# Notebook: changes to a nanobody against an ATP-binding protein

The target is an ATP-binding protein from Pseudomonadota, possibly one domain of it: MNIQIADITLHIDESLDAENRARIETAIRAVDGVVSVHAQTDRPHLMIVGYNPEKTSSAAILEAATAQGIHAELIGL
The starting nanobody, numbered sequentially like the target: QVQLVESGGGLVQAGDSLRLSCAASGRDSSIRASGWFRQALGKEREFVAVIFSSSGETYYTDSVKGRFTISRDNAKNTVYLQMNSLKPEDTAVYYCARLASRGVTIVIGPNSYDYWGQGTQVTVSS

In silico complex, binder last:
């Protein structure tokens, strides 16, 4: 059985500097089941998160980000 | 409370363009995102586009990428949907919506949006 990876895009309201962006990315990567966190260079308010939906959920990923004191929204599931 | 009124719908031919407008009244400074949805006859309301208030970032459903553009004019409290290269499958009632919720929010989900317009019909003939 192949592991299916889902993608979700997270929009972050705040304009983050490099230090704060790294902190948010680290918090998201720490969620069990997250396999990737990527940003498009010219879209600094967006983070694309790859995850194993058998281990975690988009809601848990959103919570990991907002627990860091920022405001965010899910674009997808 | 915010009231939303869509305008700009109509009957056009395939390949034409239309610009929809969504004027808001009763200003609410807590709006986080503004979106467009559409509902074709016999189908569920589907996400088209969103613009985020804080960043100006935009996001589109795949079927409209490259053809539709969401934009805003904050001075007029108005959000626009520029629809180019229209196709018969774009035929639908188009609704604008505003998201103010502070809980878990999924911007492609219509249930996340707090304020809705009445809708404007767009009909694209072949």
């Amino acid at each position: 059985m192949n592991i299916q990876i889902a993608d979700i895009t997270l929009h972050i309201d705040e304009s983050l500097d490099a230090e704060n962006r790294a902190r948010i990315e680290t918090a998201i990567r720490a969620v069990d089941g997250v396999v990737s966190v990527h940003a498009q260079t010219d879209r600094p308010h967006l983070m694309i998160v790859g995850y194993n939906p058998e281990k975690t959920s988009s809601a848990a990923i959103l919570e990991a980000a907002t627990a860091q004191g920022i405001h965010a929204e899910l674009i997808g599931l | 409370q915010v009231q939303l009124v869509e305008s700009g719908g109509g009957l056009v031919q395939a390949g034409d363009s239309l610009r929809l407008s969504c004027a808001a009244s009763g200003r609410d400074s807590s709006i986080r995102a503004s979106g467009w949805f559409r509902q074709a006859l016999g189908k569920e309301r589907e996400f088209v586009a969103v613009i985020f208030s804080s960043s100006g970032e935009t996001y589109y459903t795949d079927s409209v990428k490259g053809r539709f553009t969401i934009s805003r004019d904050n001075a007029k409290n108005t959000v626009y949907l520029q629809m180019n290269s229209l196709k018969p499958e774009d035929t639908a009632v188009y609704y604008c919506a505003r998201l103010a919720s502070r809980g878990v929010t999924i911007v492609i989900g219509p249930n996340s949006y707090d304020y809705w317009g009445q809708g404007t019909q767009v009909t694209v003939s072949s």
Both the structures and the shifts in binding below are a computer model's predictions, not laboratory observations.

**Trial 1.** The starting design was the first parent, and four changes went in together: Ser54 to Asn, Glu57 to Asp and Tyr59 to Gln in the second binding loop (CDR2), and Val107 to Met in the third (CDR3). The modelled interaction got much weaker, so the parent stayed. In the parent, Ser54 hydrogen-bonded through its side chain to the backbone of the target's Asp13, Glu57 formed a salt bridge with the target's Arg43, Tyr59 lay against Ile75, and Val107 touched Glu73 and Ile75 while pairing backbone to backbone with Leu74. The model could not place the variant reliably, so its new contacts are unknown. Met is longer than Val, and crowding at position 107 is one possible reason among the four changes.

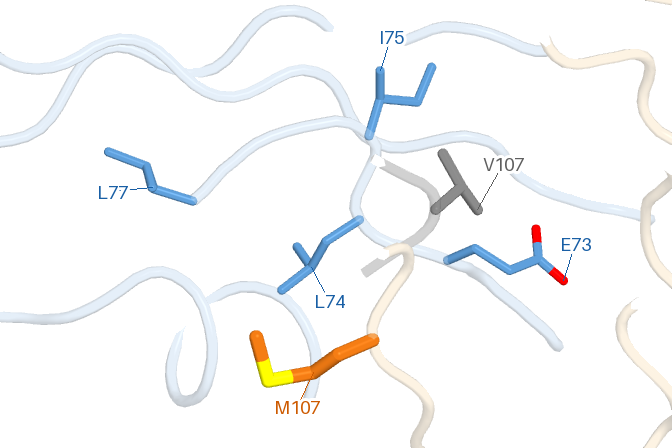
Val107 to Met, with the old side chain gray, the new one orange and the target's Glu73, Leu74, Ile75 and Leu77 blue; the variant is laid onto the earlier design's pose. Only one of the repeated predictions is pictured each time, with dashes for its possible hydrogen bonds; the description keeps to bonds found in a majority of the models.

**Trial 2.** Two CDR2 changes were made to the same parent, Ser54 to Thr and Tyr59 to His. The modelled interaction hardly moved, and the parent was kept. Thr54 only grazed the target's Asp13, without the hydrogen bond that Ser54 had made, while His59 still lay against Ile75. Elsewhere, the binder lost a hydrogen bond from the backbone of Thr58 to Arg43 and the contact of Ile108 with Ile75. His keeps an aromatic ring, which probably explains why the Ile75 contact survived. Why the other losses cost so little is not clear from the contacts.

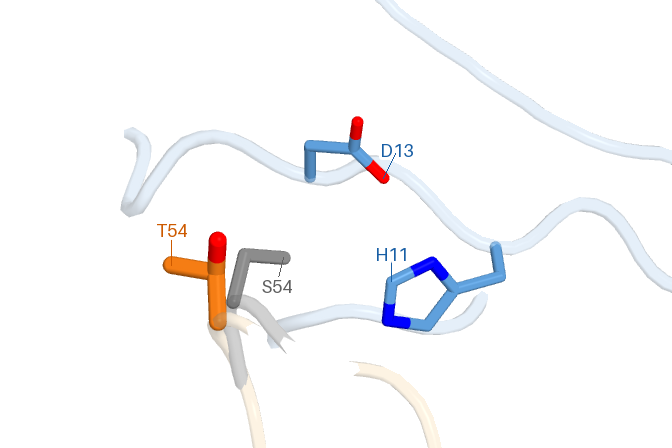
Ser54 to Thr, beside the target's His11 and Asp13.

**Trial 3.** This trial combined Ser54 to Asn, Glu57 to Gln and Tyr59 to Asn in CDR2 with Ile106 to Pro in CDR3. The modelled interaction got weaker, and the parent stayed in place. Asn54 made only slight contact with Asp13. Gln57 still touched the target's His11 and Leu46, but held Arg43 by a hydrogen bond instead of a salt bridge. Asn59 kept its contact with Ile75, and Pro106 kept the one with Leu74. The binder also lost the backbone pairing of Thr105 with Leu74, the Thr58 backbone bond to Arg43, and the contact between Ile108 and Ile75. These combined losses fit a weaker prediction, though no single change can be blamed.

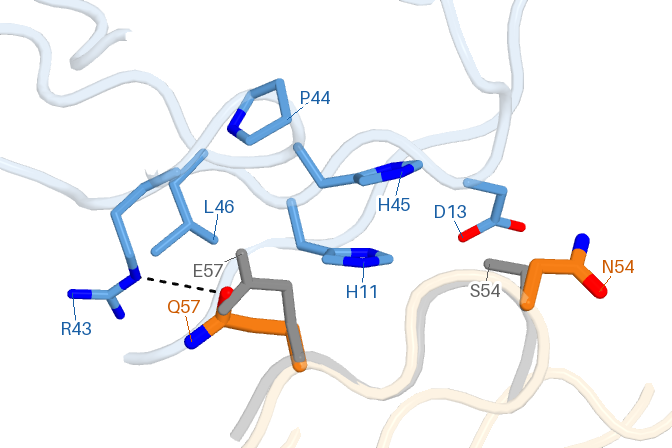
Glu57 to Gln and Ser54 to Asn, near the target's His11, Asp13, Arg43, Pro44, His45 and Leu46.

**Trial 4.** A single change was tested in CDR3, Ile108 to Asn. The modelled interaction got much weaker, and the parent was retained. Ile108 had rested on the target's Ile75 and Gly76; with Asn there, the model gave no dependable placement, so no replacement contacts can be described. Because nothing else changed, the predicted loss belongs to this substitution. Asn put a polar amide where a hydrophobic side chain had been, which probably suited the spot poorly.

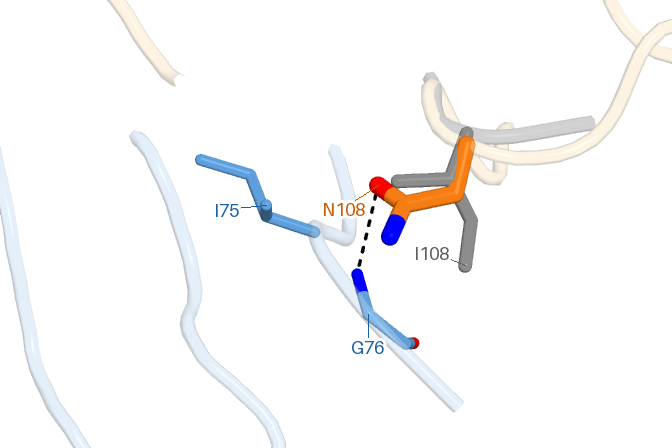
Ile108 to Asn, with the target's Ile75 and Gly76.

**Trial 5.** Two CDR2 residues were altered, Ser54 to Asp and Thr58 to His. The modelled interaction became much weaker, leaving the parent unchanged. Ser54 had used its side chain to hydrogen-bond to the backbone of the target's Asp13, and Thr58 had used its own backbone to bond to Arg43. Neither contact could be followed into the variant, whose position was uncertain. An acidic side chain beside Asp13 probably met like-charge repulsion, but this pair of changes cannot separate that effect from any cost of His58.

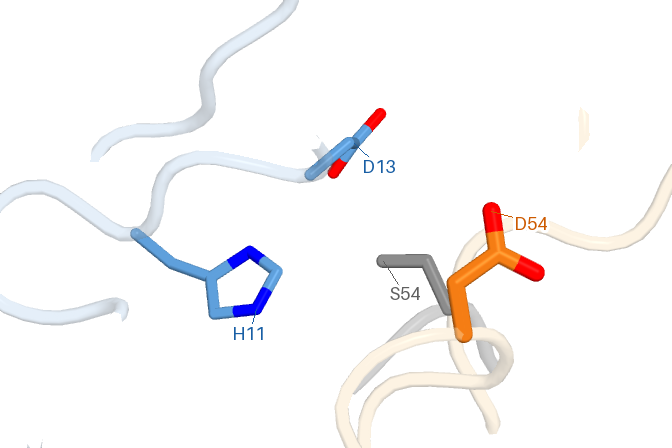
Ser54 to Asp, beside the target's His11 and Asp13.

**Trial 6.** Both changes here were in CDR3: Ser101 to Gly and Thr105 to Ser. The modelled interaction got stronger, and this variant became the parent. Position 101 had no steady contact with the target before or after. Ser105 kept the backbone pairing with the target's Leu74 and also touched Glu73, which Thr105 had not done. The smaller Ser may have fitted more closely beside Glu73, but Gly101 came with it, so the gain belongs to the pair.

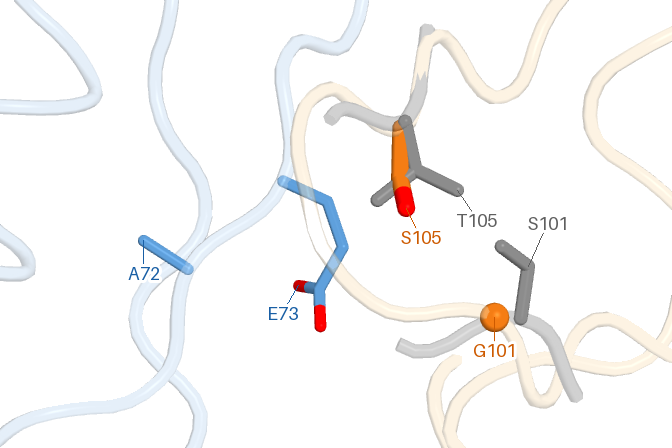
Thr105 to Ser and Ser101 to Gly, with the target's Ala72 and Glu73.

**Trial 7.** Four changes were made to the new parent: Glu57 to Met in CDR2, and Ser105 to Thr, Val107 to Ile and Ile108 to Phe in CDR3. The modelled interaction got much weaker, and the parent held. In it, Glu57 bridged to Arg43 and touched His11 and Leu46, Ser105 and Val107 both paired with Leu74 through their backbones, and Ile108 rested on Gly76. None of these could be traced in the variant, which had no reliable placement. Met57 removed a negative charge from beside the target's positive Arg43, a likely cost, though three CDR3 changes share the result.

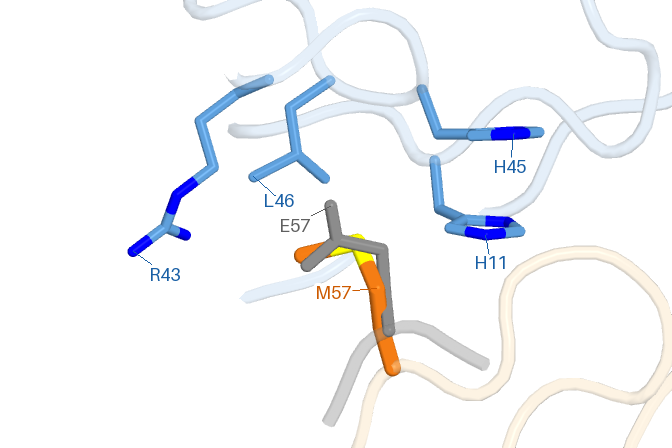
Glu57 to Met, near the target's His11, Arg43, His45 and Leu46.

**Trial 8.** One CDR2 change was tried alone, Tyr59 to His. The modelled interaction got stronger, and His59 was carried into the new parent. Both side chains lay against the target's Ile75, so the listed contact was the same before and after. His is smaller and more polar than Tyr but still aromatic, which fits the contact being kept. The contacts do not show where the predicted gain came from, yet it can be credited to this substitution, at least in this parent.

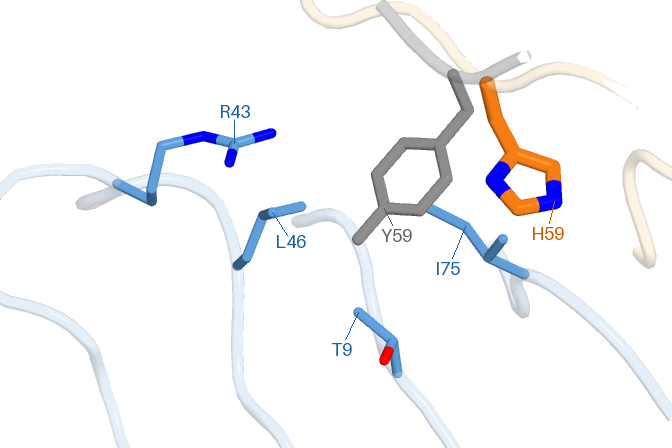
Tyr59 to His, with the target's Thr9, Arg43, Leu46 and Ile75.

**Trial 9.** Four positions changed together: Phe52 to Asn and Ser55 to Phe in CDR2, Ser105 to Asn and Val107 to Phe in CDR3. The modelled interaction got much weaker, and the parent remained. Phe52 had covered the target's His11, Glu73 and Ile75, while Ser55 had hydrogen-bonded to His11 and touched His45. Ser105 and Val107 had paired with Leu74 and also met Glu73. The variant's pose was too uncertain to show what replaced these contacts. Asn52 gave up a large aromatic surface, a plausible part of the loss, but the trial does not isolate it.

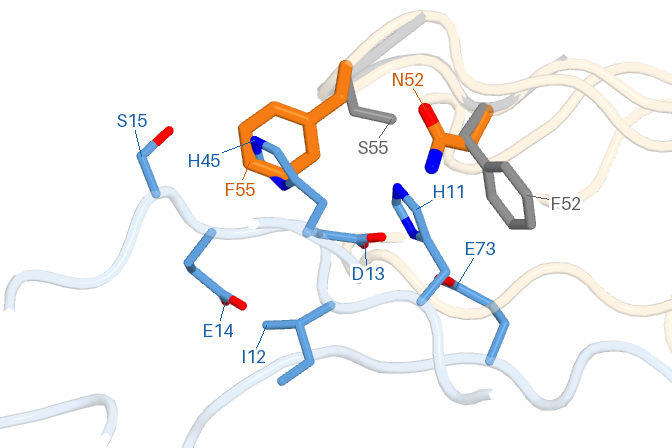
Ser55 to Phe and Phe52 to Asn, near the target's His11, Ile12, Asp13, Glu14, Ser15, His45 and Glu73, with the variant laid onto the earlier design's pose.

**Trial 10.** Ser54 to Asp in CDR2 was tested again, this time by itself and in the current parent. The modelled interaction got much weaker, and the parent kept Ser54. That Ser still bonded through its side chain to the backbone of the target's Asp13 and rested against that residue. The model offered no trustworthy position for Asp54. Repulsion between the new acid and Asp13 is the likely reason, and here no second change clouds the result.

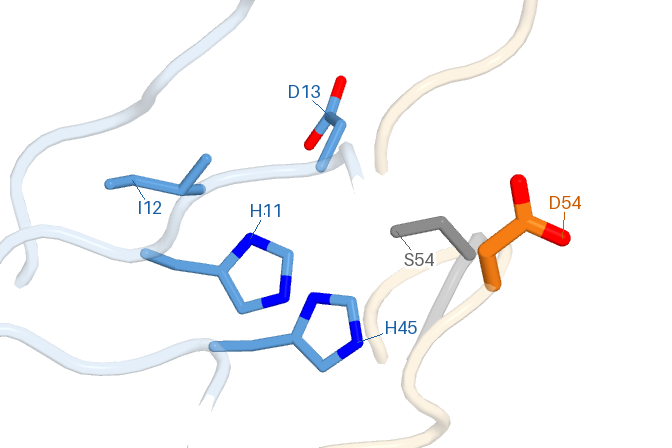
Ser54 to Asp, near the target's His11, Ile12, Asp13 and His45, with the variant laid onto the earlier design's pose.

**Trial 11.** The changes were Arg32 to Gln in CDR1, Phe52 to Leu and Ser54 to Pro in CDR2, and Val107 to Ile in CDR3. The modelled interaction got much weaker, and the parent was not replaced. Arg32 had formed salt bridges with the target's Asp13 and Glu73 and touched His71. Phe52, Ser54 and Val107 had kept their contacts with the neighboring surface, from His11 and Asp13 across to Ile75. The variant could not be placed with confidence. Gln32 has no charge to offer the two acids, a probable cost, but the other three changes may have contributed.

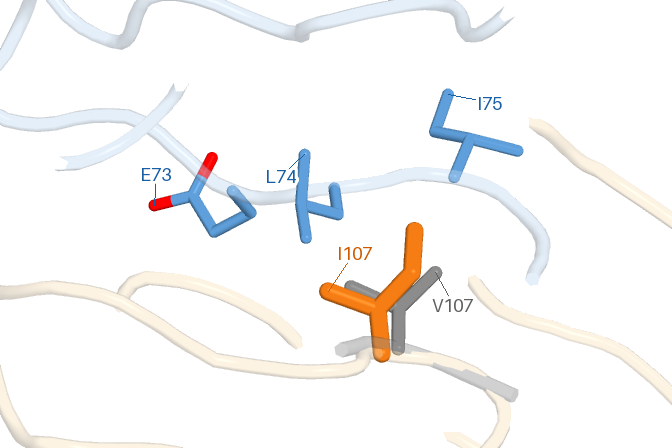
Val107 to Ile, with the target's Glu73, Leu74 and Ile75, the variant laid onto the earlier design's pose.

**Trial 12.** Phe52 to Tyr in CDR2 was joined by Ser105 to Asn, Ile106 to Leu and Ile108 to Val in CDR3. The modelled interaction got much weaker, and the parent stood. This time the contacts could be read, and they were largely preserved. Tyr52 still covered the target's His11, Glu73 and Ile75; Asn105 still touched Glu73 and paired with Leu74; Val108 still met Gly76. Leu106 even added Gly76 and Leu77 to its contact with Leu74. Nothing in these contacts explains the size of the predicted loss.

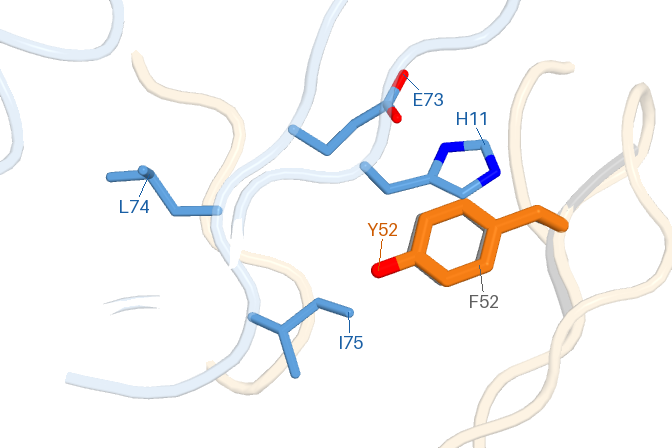
Phe52 to Tyr, with the target's His11, Glu73, Leu74 and Ile75.

**Trial 13.** Ser53 to Val and His59 to Tyr in CDR2 were combined with Gly101 to Ser and Arg102 to Gly in CDR3. The modelled interaction got weaker, and the parent was kept. Tyr59 lay against the target's Ile75 just as His59 had. Positions 53, 101 and 102 had no steady contact with the target in either design, although Arg32 now also rested on Glu73. Two of the changes restored starting residues, which agrees with the earlier gains from His59 and from the Gly101 and Ser105 pair, but the contacts themselves do not explain the drop.

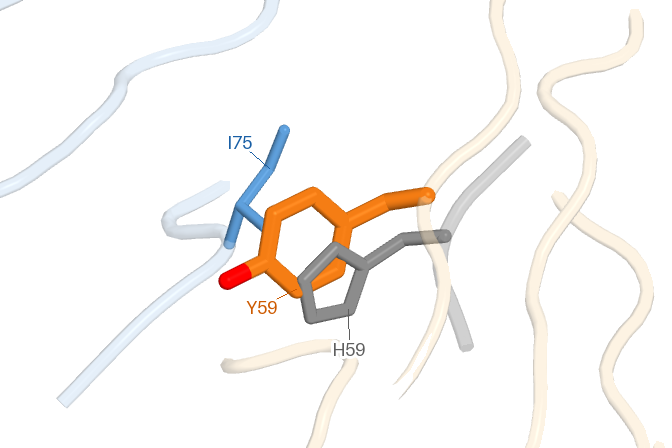
His59 to Tyr, with the target's Ile75.

**Trial 14.** Four changes were combined: Arg32 to Lys in CDR1, Ser54 to Thr in CDR2, and Val104 to Lys and Ile108 to Val in CDR3. The modelled interaction got much weaker, and the parent stayed. Lys32 kept the salt bridge with the target's Asp13 but lost the one with Glu73 and the contact with His71. Thr54 kept the side-chain bond to Asp13's backbone. Lys104 settled on Leu62 more firmly than Val104 had, and Val108 just reached Gly76 and Leu77. The lost charge pairing with Glu73 is a likely contributor, though not an isolated one.

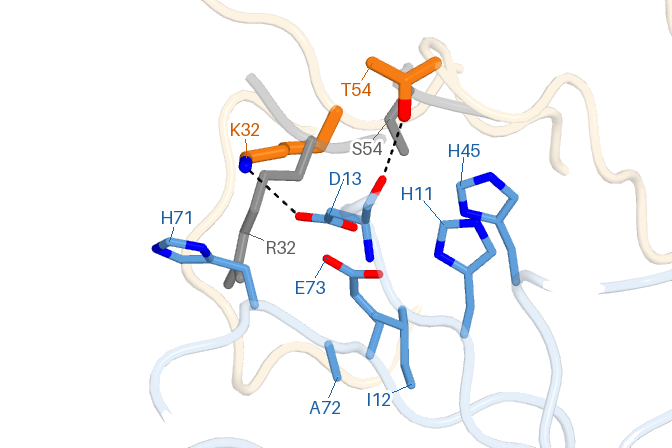
Arg32 to Lys and Ser54 to Thr, near the target's His11, Ile12, Asp13, His45, His71, Ala72 and Glu73.

**Trial 15.** Arg32 to Val in CDR1 was tested alone. The modelled interaction got much weaker, and Arg32 stayed in the parent. Val32 still touched the target's Glu73, but both salt bridges, to Asp13 and Glu73, were gone, as was the contact with His71. Ser55 no longer rested on His11. The Thr58 backbone bond to Arg43 and the contact of Ile108 with Ile75 returned, without making up the difference. An uncharged side chain cannot pair with the two acids, which probably accounts for much of the loss.

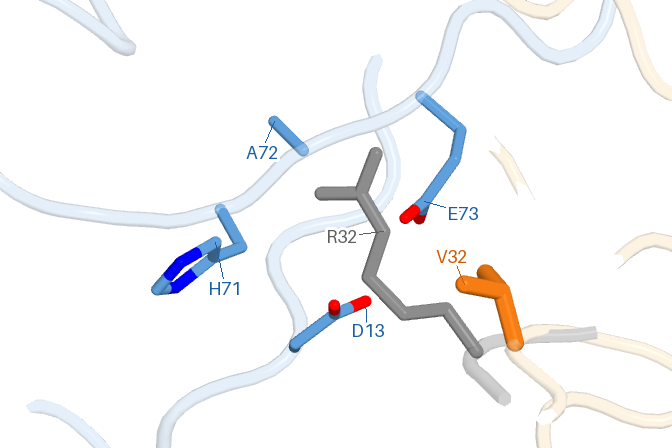
Arg32 to Val, with the target's Asp13, His71, Ala72 and Glu73.

**Trial 16.** Glu57 to Asp in CDR2 was paired with Arg102 to Gly in CDR3. The modelled interaction was practically unchanged, and the parent was kept. Asp57 still touched the target's His11 but lost Leu46 and the salt bridge with Arg43, probably because its side chain is shorter. Position 102 had no steady contact either way, and Arg32 gained one with Glu73. The Arg43 salt bridge therefore seemed dispensable in the model, unless the second change hid a cost.

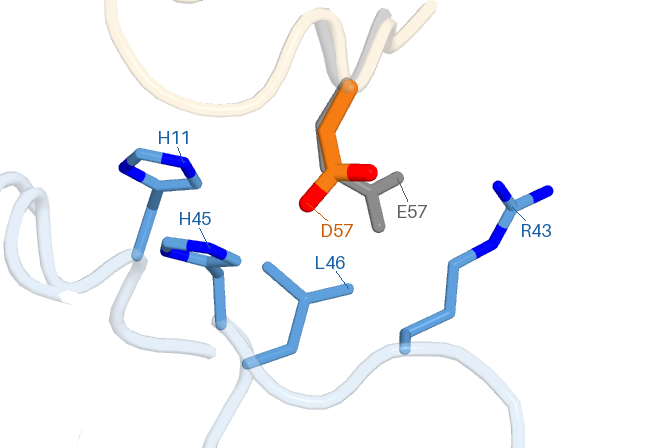
Glu57 to Asp, near the target's His11, Arg43, His45 and Leu46.

**Trial 17.** The changes were Ser54 to Arg and Glu57 to Asp in CDR2, with Ile108 to Ser and Gly109 to Asp in CDR3. The modelled interaction got stronger, and the variant became the parent. Arg54 gave up the bond to Asp13's backbone and lay against the target's Glu14 instead. Asp57 kept only His11, Ser108 just brushed Leu77, and Asp109 had no steady contact. Val107 lost Glu73 but kept Ile75. Arg54's positive charge suits the acidic Glu14, a likely benefit, but the gain belongs to all four changes.

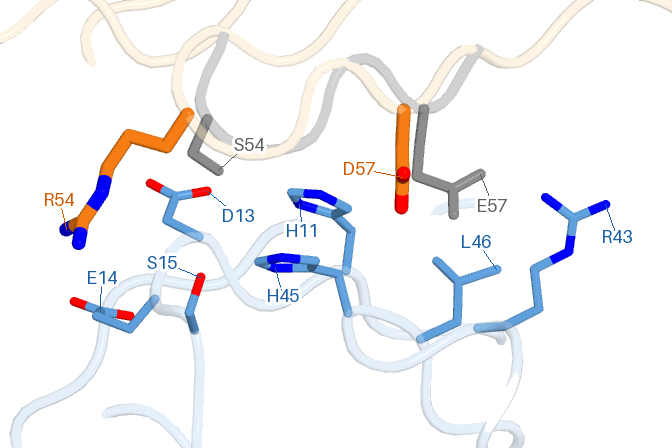
Glu57 to Asp and Ser54 to Arg, near the target's His11, Asp13, Glu14, Ser15, Arg43, His45 and Leu46.

The design from trial 17 was the best overall, with a modelled interaction much stronger than the start's: QVQLVESGGGLVQAGDSLRLSCAASGRDSSIRASGWFRQALGKEREFVAVIFSRSGDTHYTDSVKGRFTISRDNAKNTVYLQMNSLKPEDTAVYYCARLAGRGVSIVSDPNSYDYWGQGTQVTVSS

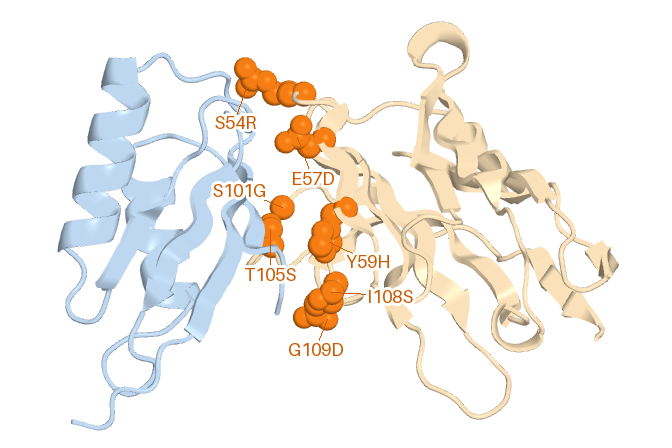
The whole final complex, with the target pale blue, the binder pale orange and the side chains that differ from the start shown as orange spheres.

**What this target wants from a binder.** The predictions favor a positive side chain at position 32, ideally Arg, to pair with the target's Asp13 and Glu73; Val alone there was much weaker. Position 54 should not be acidic, since Asp failed both alone and in company; Arg, facing Glu14, appeared in the best design, though never tested by itself. Position 59 favors an aromatic side chain against Ile75, with His predicted better than Tyr. At position 57, Asp seems an acceptable replacement for Glu, while the uncharged Gln and Met appeared only in weaker combinations.

Phe52 covers His11, Glu73 and Ile75, and Ser55 bonds to His11; every group that changed either was much weaker, so both are best kept, with the cause unproven. In CDR3, small Ser105 and Val107 pair with Leu74 through their backbones, and Ile106 rests on Leu74 and Leu77. Larger side chains at 105 and 107 came only with weaker predictions, again in groups. Position 108 remains open: Asn alone was much weaker in the starting design, yet Ser was part of the best one.